The target is the DinI-like protein of retron Ec67 from Escherichia coli: MRIEIMIDKEQKISQSTLDALESELYRNLRPLYPKTVIRIRKGSSNGVELTGLQLDEERKQVMKIMQKVWEDDSWLH

The starting design is an 80-residue minibinder: SNLTPAEREEAAERVMLRFFRLLQRIGQAFVEELGGPIRVTFSRDPDRYLREVPIPPAIEGRVRELVAQFKELLRQMRGL

The predicted pose of the binder on its target:
Amino acid sequence: MRIEIMIDKEQKISQSTLDALESELYRNLRPLYPKTVIRIRKGSSNGVELTGLQLDEERKQVMKIMQKVWEDDSWLH
Amino acid sequence: SNLTPAEREEAAERVMLRFFRLLQRIGQAFVEELGGPIRVTFSRDPDRYLREVPIPPAIEGRVRELVAQFKELLRQMRGL
Repeated sequence: MRIEIMIDKEQKISQSTLDALESELYRNLRPLYPKTVIRIRKGSSNGVELTGLQLDEERKQVMKIMQKVWEDDSWLH
Repeated sequence: SNLTPAEREEAAERVMLRFFRLLQRIGQAFVEELGGPIRVTFSRDPDRYLREVPIPPAIEGRVRELVAQFKELLRQMRGL
């Protein structure tokens, strides 16, 4: 399973914040999906892409975990 | 502005999270209507998105509302 995240470079987000986001996603996803690969890049748009899952239930589960990360900001400092 | 560097960074992080919450809500609407995997990518130009992305009529009102929230969030980002 692969998650690609693009951050709009106009947001001026620090690399330490992006590293924290990557770590939080790995912490929540790798127990269930050990082969998870996360790639976060800066570019000209905001984007999220989820690939490498064949079952709708798996995609729904991963989307729910990702939503928890966006909604629960306790991992930000 | 009157924000400290730490306060500015926290505000930028909140804006980033709001962008991803909106992207995910739009992606969920497309998945619910069309099924299967959907890639969600959003440009800085939401009016271009509305012109170029085919939106099923059943979710058009919901998607247009979420894009309007995205436009407001872009305005807030630029004020930081």

The binder's first helix lies across a nonpolar surface formed by target Ile7, Val48, Trp70 and Leu76, while its strand pairs with the target strand at Asn46 and Val48. Acidic target residues border the site. All structures and binding effects here come from computation, not experiment.

The first trial changes phenylalanine 19 to tryptophan, arginine 21 to methionine and glutamine 28 to tyrosine. These helix residues touch, respectively, target Gln11 and Asn46, Trp70 and Glu71, and Met63. The replacements are predicted to render the binder far less potent than the baseline, the best design so far. No reliable pose emerges to apportion the loss.

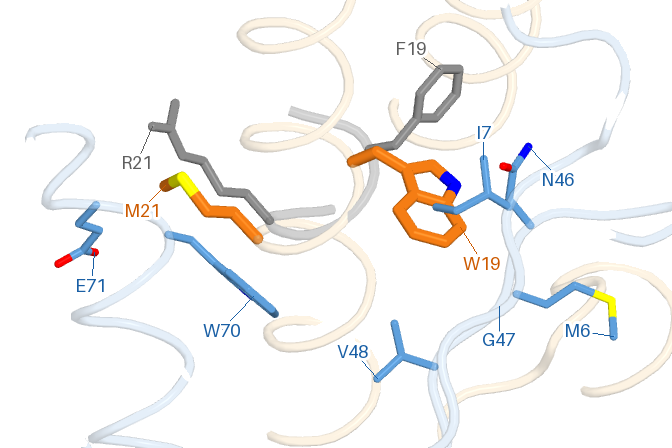
Phenylalanine 19 to tryptophan and arginine 21 to methionine (old side chains gray, new orange), with target Asn46, Trp70 and Glu71 (blue). In every panel, a dashed line is a polar contact in that particular model; the discussion ignores those that don't recur across predictions.

Loop arginine 44, salt-bridged to target Asp8 and Glu10, is changed to threonine. When this replacement enters the baseline, predicted binding declines. The pose is uncertain, but a short, neutral side chain cannot supply those bridges.

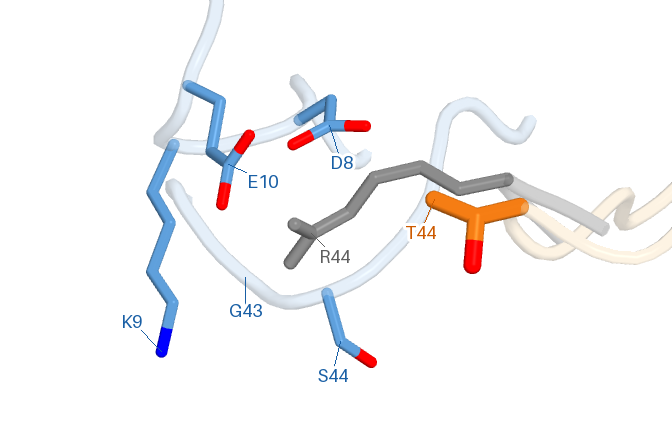
Arginine 44 to threonine, with target Asp8 and Glu10.

Next come arginine 14 to asparagine, arginine 39 to lysine and phenylalanine 42 to asparagine. The arginines pair with target Asp73 and Glu49, and the phenylalanine's backbone with target Asn46. With these engineered in, the target is expected to find the binder a far looser partner. Without a dependable structure, the cause remains open.

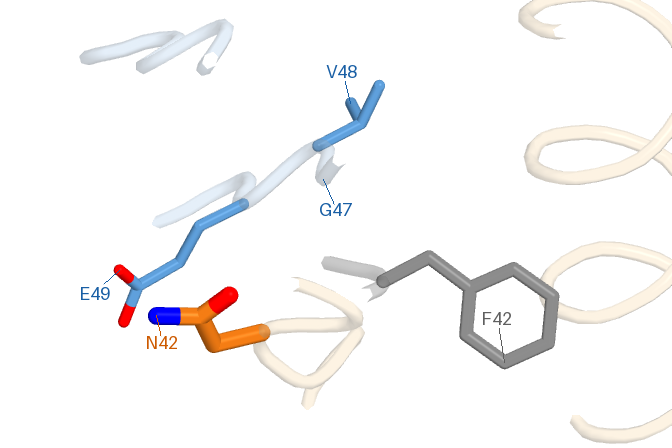
Phenylalanine 42 to asparagine near target Val48, with the old binder overlaid on the new pose.

Arginine 21 to lysine alters a residue that rests against target Trp70 and Glu71 and hydrogen-bonds to the tryptophan's backbone. This variant should bind far less avidly than the baseline, by prediction. Its placement is unresolved, but since charge is conserved, arginine's reach or flat guanidinium group probably matters.

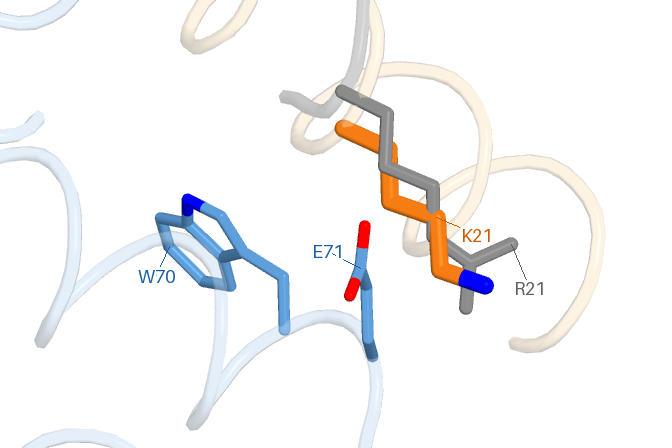
Arginine 21 to lysine, with target Trp70 and Glu71.

Another helix trial combines glutamate 9 to glutamine, phenylalanine 19 to asparagine and glutamine 28 to arginine. The originals meet target Ser14 and Thr17, Gln11 and Asn46, and Met63, in turn. The set renders the modelled binder far less potent, leaving no trustworthy contacts to interpret.

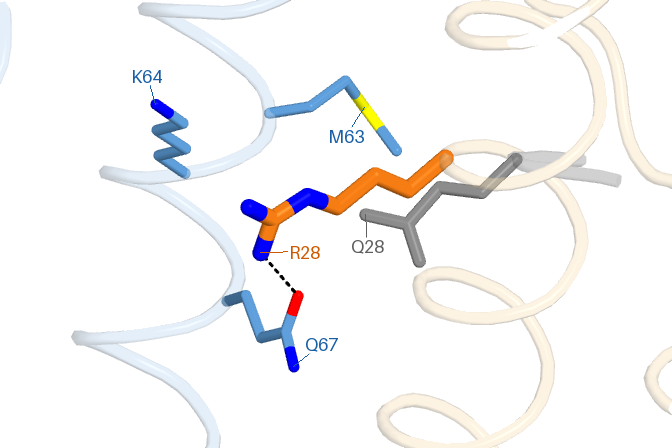
Glutamine 28 to arginine, with target Met63, Lys64 and Gln67.

Glutamate 13 to leucine accompanies phenylalanine 19 to threonine and phenylalanine 42 to glutamine. The glutamate touches target Thr17 and Leu76, and both phenylalanines meet target Asn46. When all three are introduced, computed binding declines. Binder Leu13 keeps the packing and Gln42 the strand pairing, but Thr19 scarcely reaches the target. Lost aromatic surface may contribute.

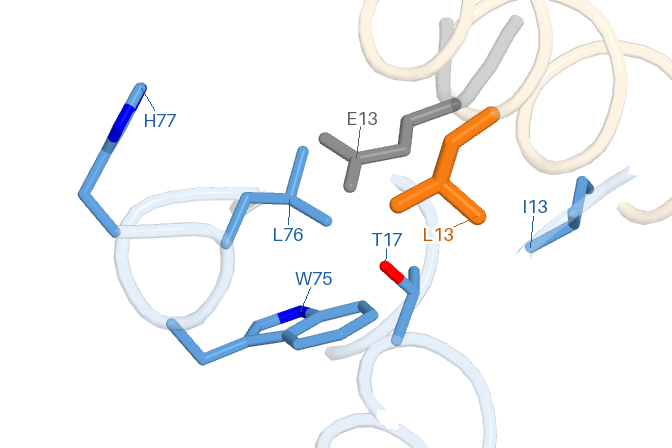
Glutamate 13 to leucine, with target Thr17 and Leu76.

Methionine 16 to histidine changes a helix residue lying against target Ile7 and Ile13. The target is predicted to find this binder a looser partner. No pose is secure, though a polar ring plausibly suits two isoleucines less than a flexible, nonpolar chain does.

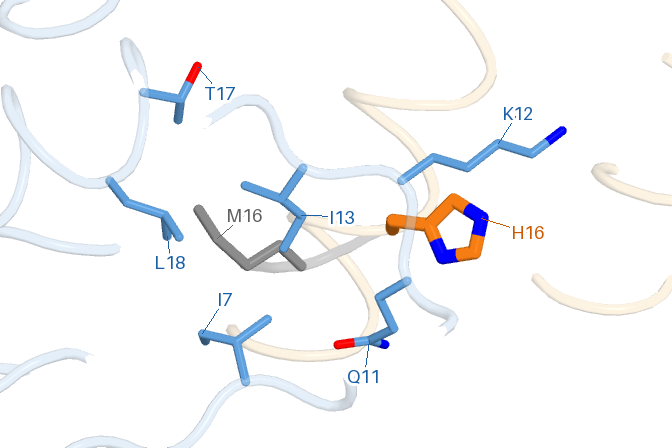
Methionine 16 to histidine, with target Ile7 and Ile13.

Glutamate 13 to alanine shortens a side chain that hydrogen-bonds to target Thr17 and touches Leu76. The variant is expected to bind more avidly, and becomes the baseline. Alanine keeps the Leu76 contact, perhaps sparing the cost of stripping water from a charge beside a nonpolar residue. Elsewhere, binder Arg78 gains a salt bridge to target Glu10, while binder Arg39 loses its own.

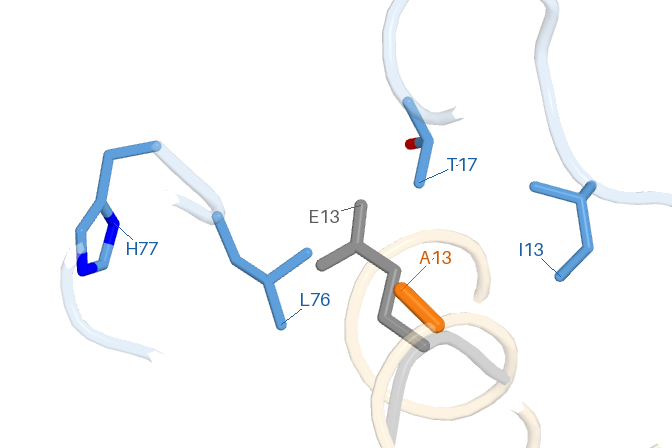
Glutamate 13 to alanine, with target Thr17 and Leu76.

In the third helix, arginine 78 to histidine replaces that partner of target Glu10. This renders the binder neither more nor less potent in the prediction, and the baseline stands. Histidine only grazes Glu10, but binder Arg39 regains its bridge to target Glu49, possibly compensating.

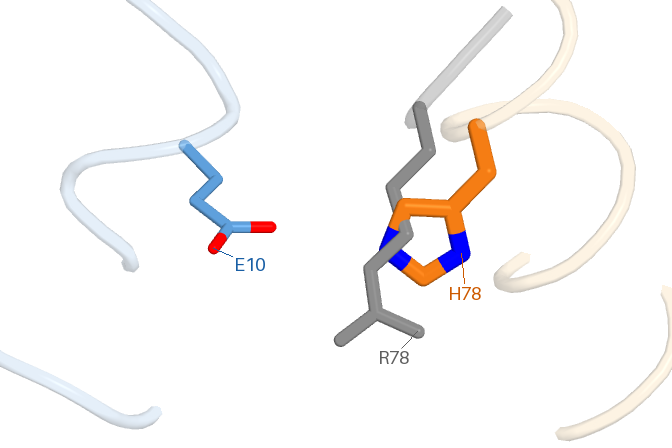
Arginine 78 to histidine, with target Glu10.

The next trial joins alanine 12 to serine, glutamine 24 to leucine and proline 37 to lysine. The glutamine hydrogen-bonds to target Trp70 and the backbone of Met63 and Gln67; the others hardly reach the target. When these enter the baseline, predicted binding declines. Binder Ser12 and Lys37 remain peripheral, and Leu24 packs without hydrogen bonds, a plausible cost.

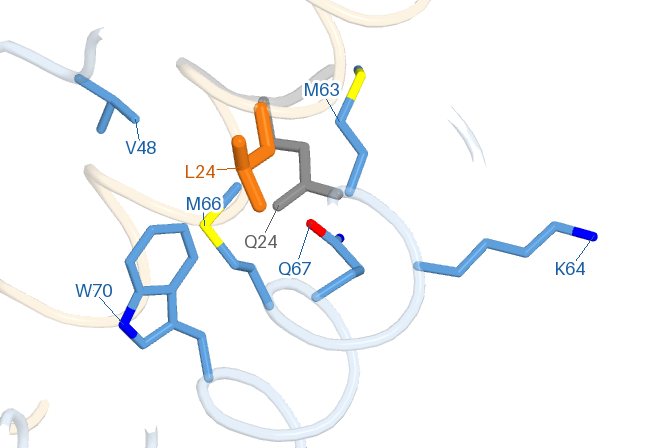
Glutamine 24 to leucine, with target Met66, Gln67 and Trp70.

Glutamine 24 to leucine is then tried alone, from the same contacts. The target is expected to find this binder a looser partner too. Leucine nestles among target Val48, Met63, Met66, Gln67 and Trp70, yet the added packing apparently cannot repay the lost hydrogen bonds. Even a largely nonpolar pocket can contain polar groups that need partners.

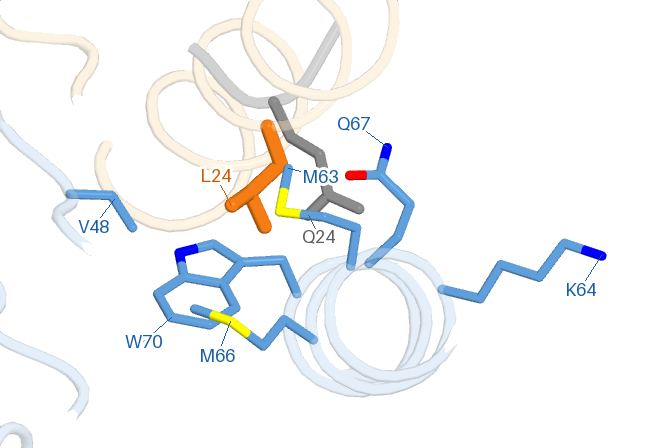
Glutamine 24 to leucine alone, with target Val48, Met63 and Trp70.

On the strand, phenylalanine 42 to methionine replaces a residue that now leans on target Val48. The variant is predicted to bind far more avidly, and becomes the baseline. Methionine restores the backbone hydrogen bond to target Asn46, and binder Arg25 and Arg39 gain bridges to target Glu71 and Glu49. A slimmer nonpolar side chain may let the strands settle together.

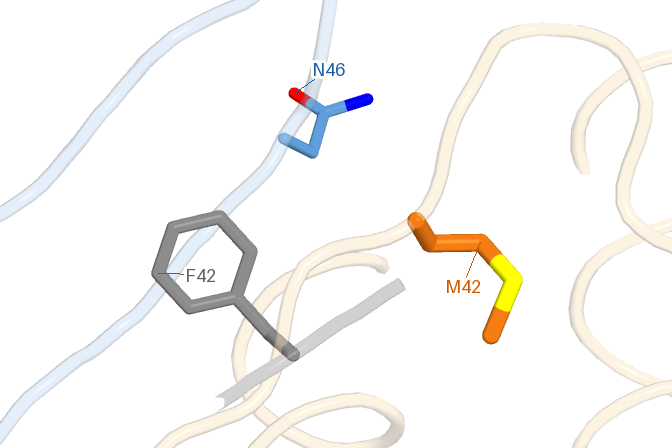
Phenylalanine 42 to methionine near target Asn46, with the old binder overlaid on the new pose.

Arginine 25 to methionine, isoleucine 38 to leucine and phenylalanine 70 to tyrosine follow. The originals contact target Glu71, Leu50 and Met63, and Asn46, respectively. The replacements render the modelled binder more potent, and all are carried forward. Binder Met25 gives up the salt bridge, Leu38 keeps its predecessor's contacts, and Tyr70 hydrogen-bonds to target Asn46. The new hydroxyl may help, but its effect is not isolated.

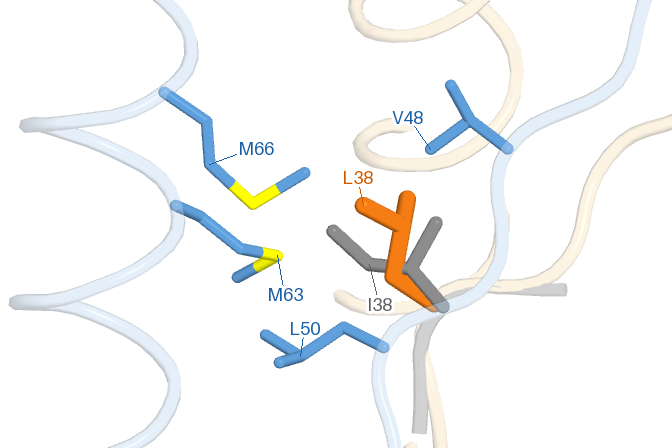
Isoleucine 38 to leucine, with target Leu50 and Met63.

The first helix next receives phenylalanine 20 to leucine, leucine 23 to isoleucine and glutamine 28 to glutamate. The phenylalanine spans target Ile5, Ile7, Trp70 and the paired strand; the others touch target Asn46 and Met63. When these are introduced, computed binding improves slightly, giving a new baseline. Binder Leu20 retains only target Ile7 and Trp70, Glu28 stays on target Met63, and Ile23 extends over target Gly47 and Val48, perhaps covering surface the ring vacates.

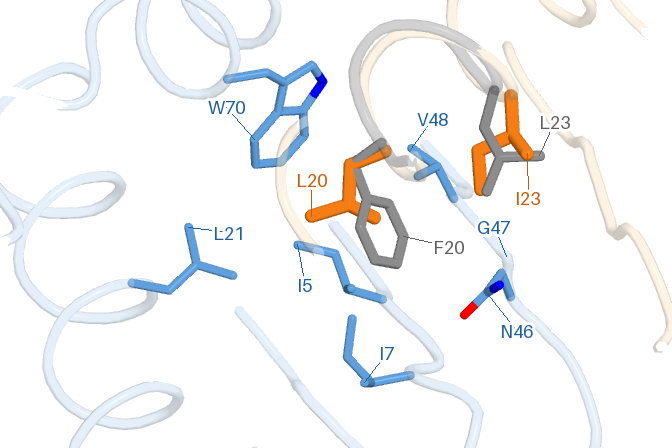
Phenylalanine 20 to leucine and leucine 23 to isoleucine, with target Ile7, Val48 and Trp70.

Another trial combines glutamate 9 to serine, leucine 17 to alanine and serine 43 to glutamate. The glutamate being replaced bonds to target Ser14, Ser16 and Thr17, the leucine sits among target Trp70, Asp73, Trp75 and Leu76, and the serine skims target Ser45. The target is predicted to find this binder a far looser partner. No credible pose results, though emptying the leucine's pocket is a likely contributor.

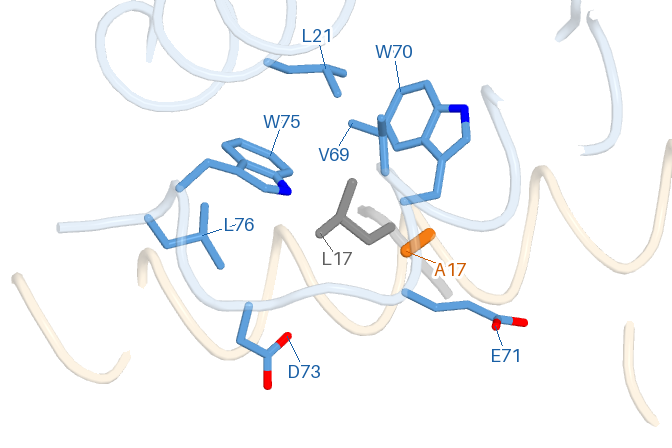
Leucine 17 to alanine, with target Trp70, Trp75 and Leu76.

Threonine 41 to leucine alters a strand residue that only brushes target Ser45, Asn46 and Gly47. The variant is expected to bind about as avidly as the baseline, and is not kept. Leucine rests against Ser45, which presumably offers little nonpolar surface to bury.

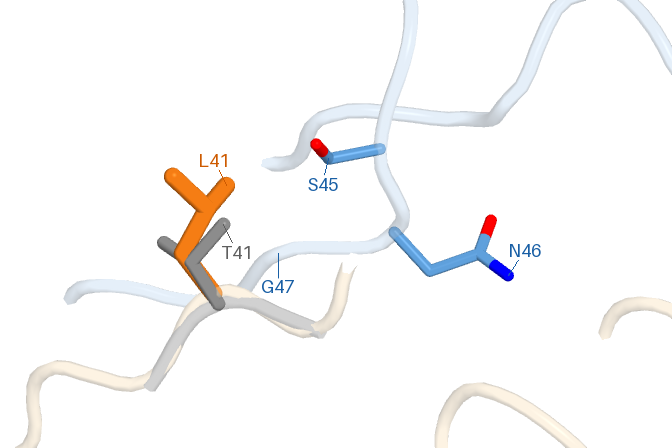
Threonine 41 to leucine, with target Ser45, Asn46 and Gly47.

Leucine 20 to tyrosine comes with methionine 42 to tyrosine and methionine 77 to asparagine. The originals meet target Ile7 and Trp70, Asn46, and Glu10 and Gln11, in turn. The set is predicted to render the binder less potent. Binder Tyr20 adds hydrogen bonds to the target backbone at Met6 and Ile7, and Tyr42 keeps the strand pairing, but Asn77 makes no lasting contact. Lost packing or added bulk could outweigh the new bonds.

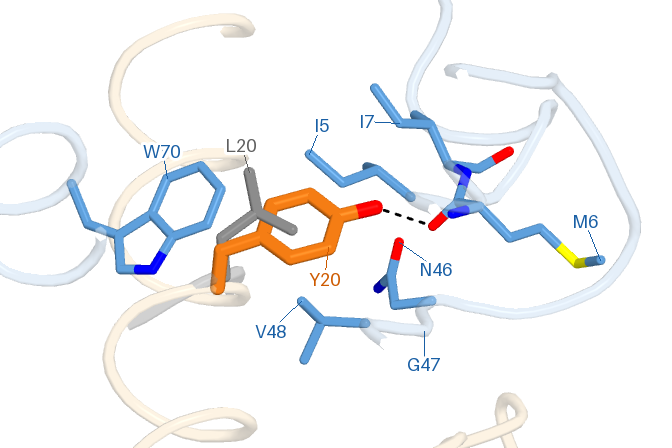
Leucine 20 to tyrosine, with target Met6, Ile7 and Trp70.

Next are phenylalanine 19 to threonine, methionine 42 to glutamate and tyrosine 70 to glutamine. The phenylalanine touches target Gln11, and the other two bond to target Asn46. When these enter the baseline, modelled binding declines. Binder Thr19 and Glu42 contact that asparagine, but Gln70 disengages, and Glu42 lies near target Asp8, where like charges probably repel.

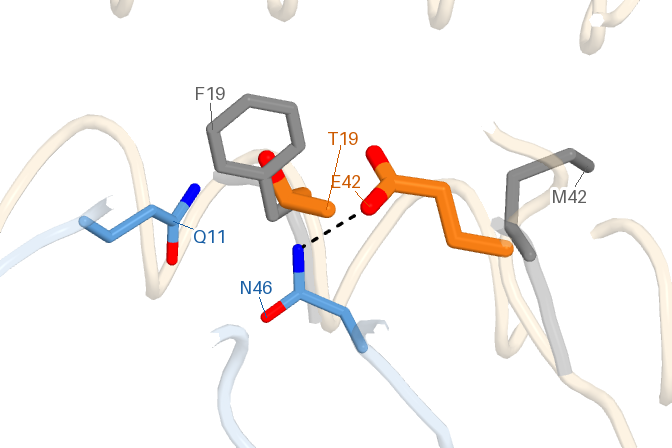
Methionine 42 to glutamate and phenylalanine 19 to threonine, with target Gln11 and Asn46.

Isoleucine 23 to histidine changes the helix residue covering target Asn46, Gly47 and Val48. The target is expected to find this binder an essentially unchanged partner, so the baseline stays. Histidine keeps that packing and bonds to the Asn46 backbone, a gain possibly offset by hydrogen bonds lost from binder Glu9 and Glu10.

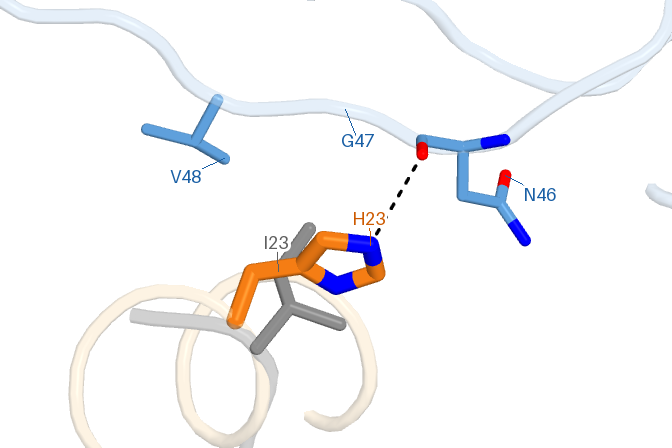
Isoleucine 23 to histidine, with target Asn46, Gly47 and Val48.

The best design carries Ala13, Leu20, Ile23, Met25, Glu28, Leu38, Met42 and Tyr70, has a confidently modelled interface, and is predicted to bind far better than the start: SNLTPAEREEAAARVMLRFLRLIQMIGEAFVEELGGPLRVTMSRDPDRYLREVPIPPAIEGRVRELVAQYKELLRQMRGL

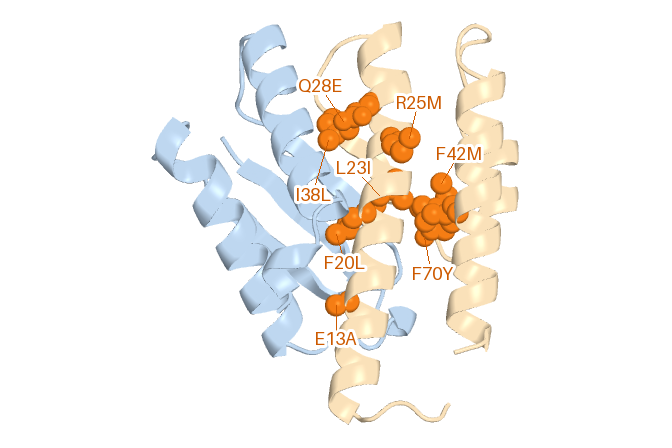
The final complex, with the target pale blue, the binder pale orange and side chains that differ from the start as orange spheres.

For this target, the predictions favor a helix with nonpolar side chains at binder positions 16, 17 and 20, covering target Ile7, Ile13, Trp70 and Leu76, and a small residue at 13. The same helix does best with Arg21 against target Trp70 and Glu71, and with Gln24 supplying hydrogen bonds. Binder Phe19 may matter too, though it is never varied alone.

Alongside, they favor a strand whose positions 38, 40 and 42 pair with target Leu50, Val48 and Asn46, with flexible methionine at 42. Binder Arg44 meets the charge of target Asp8, and binder Tyr70 offers that strand's asparagine a further hydrogen bond. Binder positions 23, 41 and 78 show some latitude. The choices to avoid are histidine at 16, lysine at 21, leucine at 24 and threonine at 44 and, less certainly, a truncated side chain at 17 or a negative charge at 42.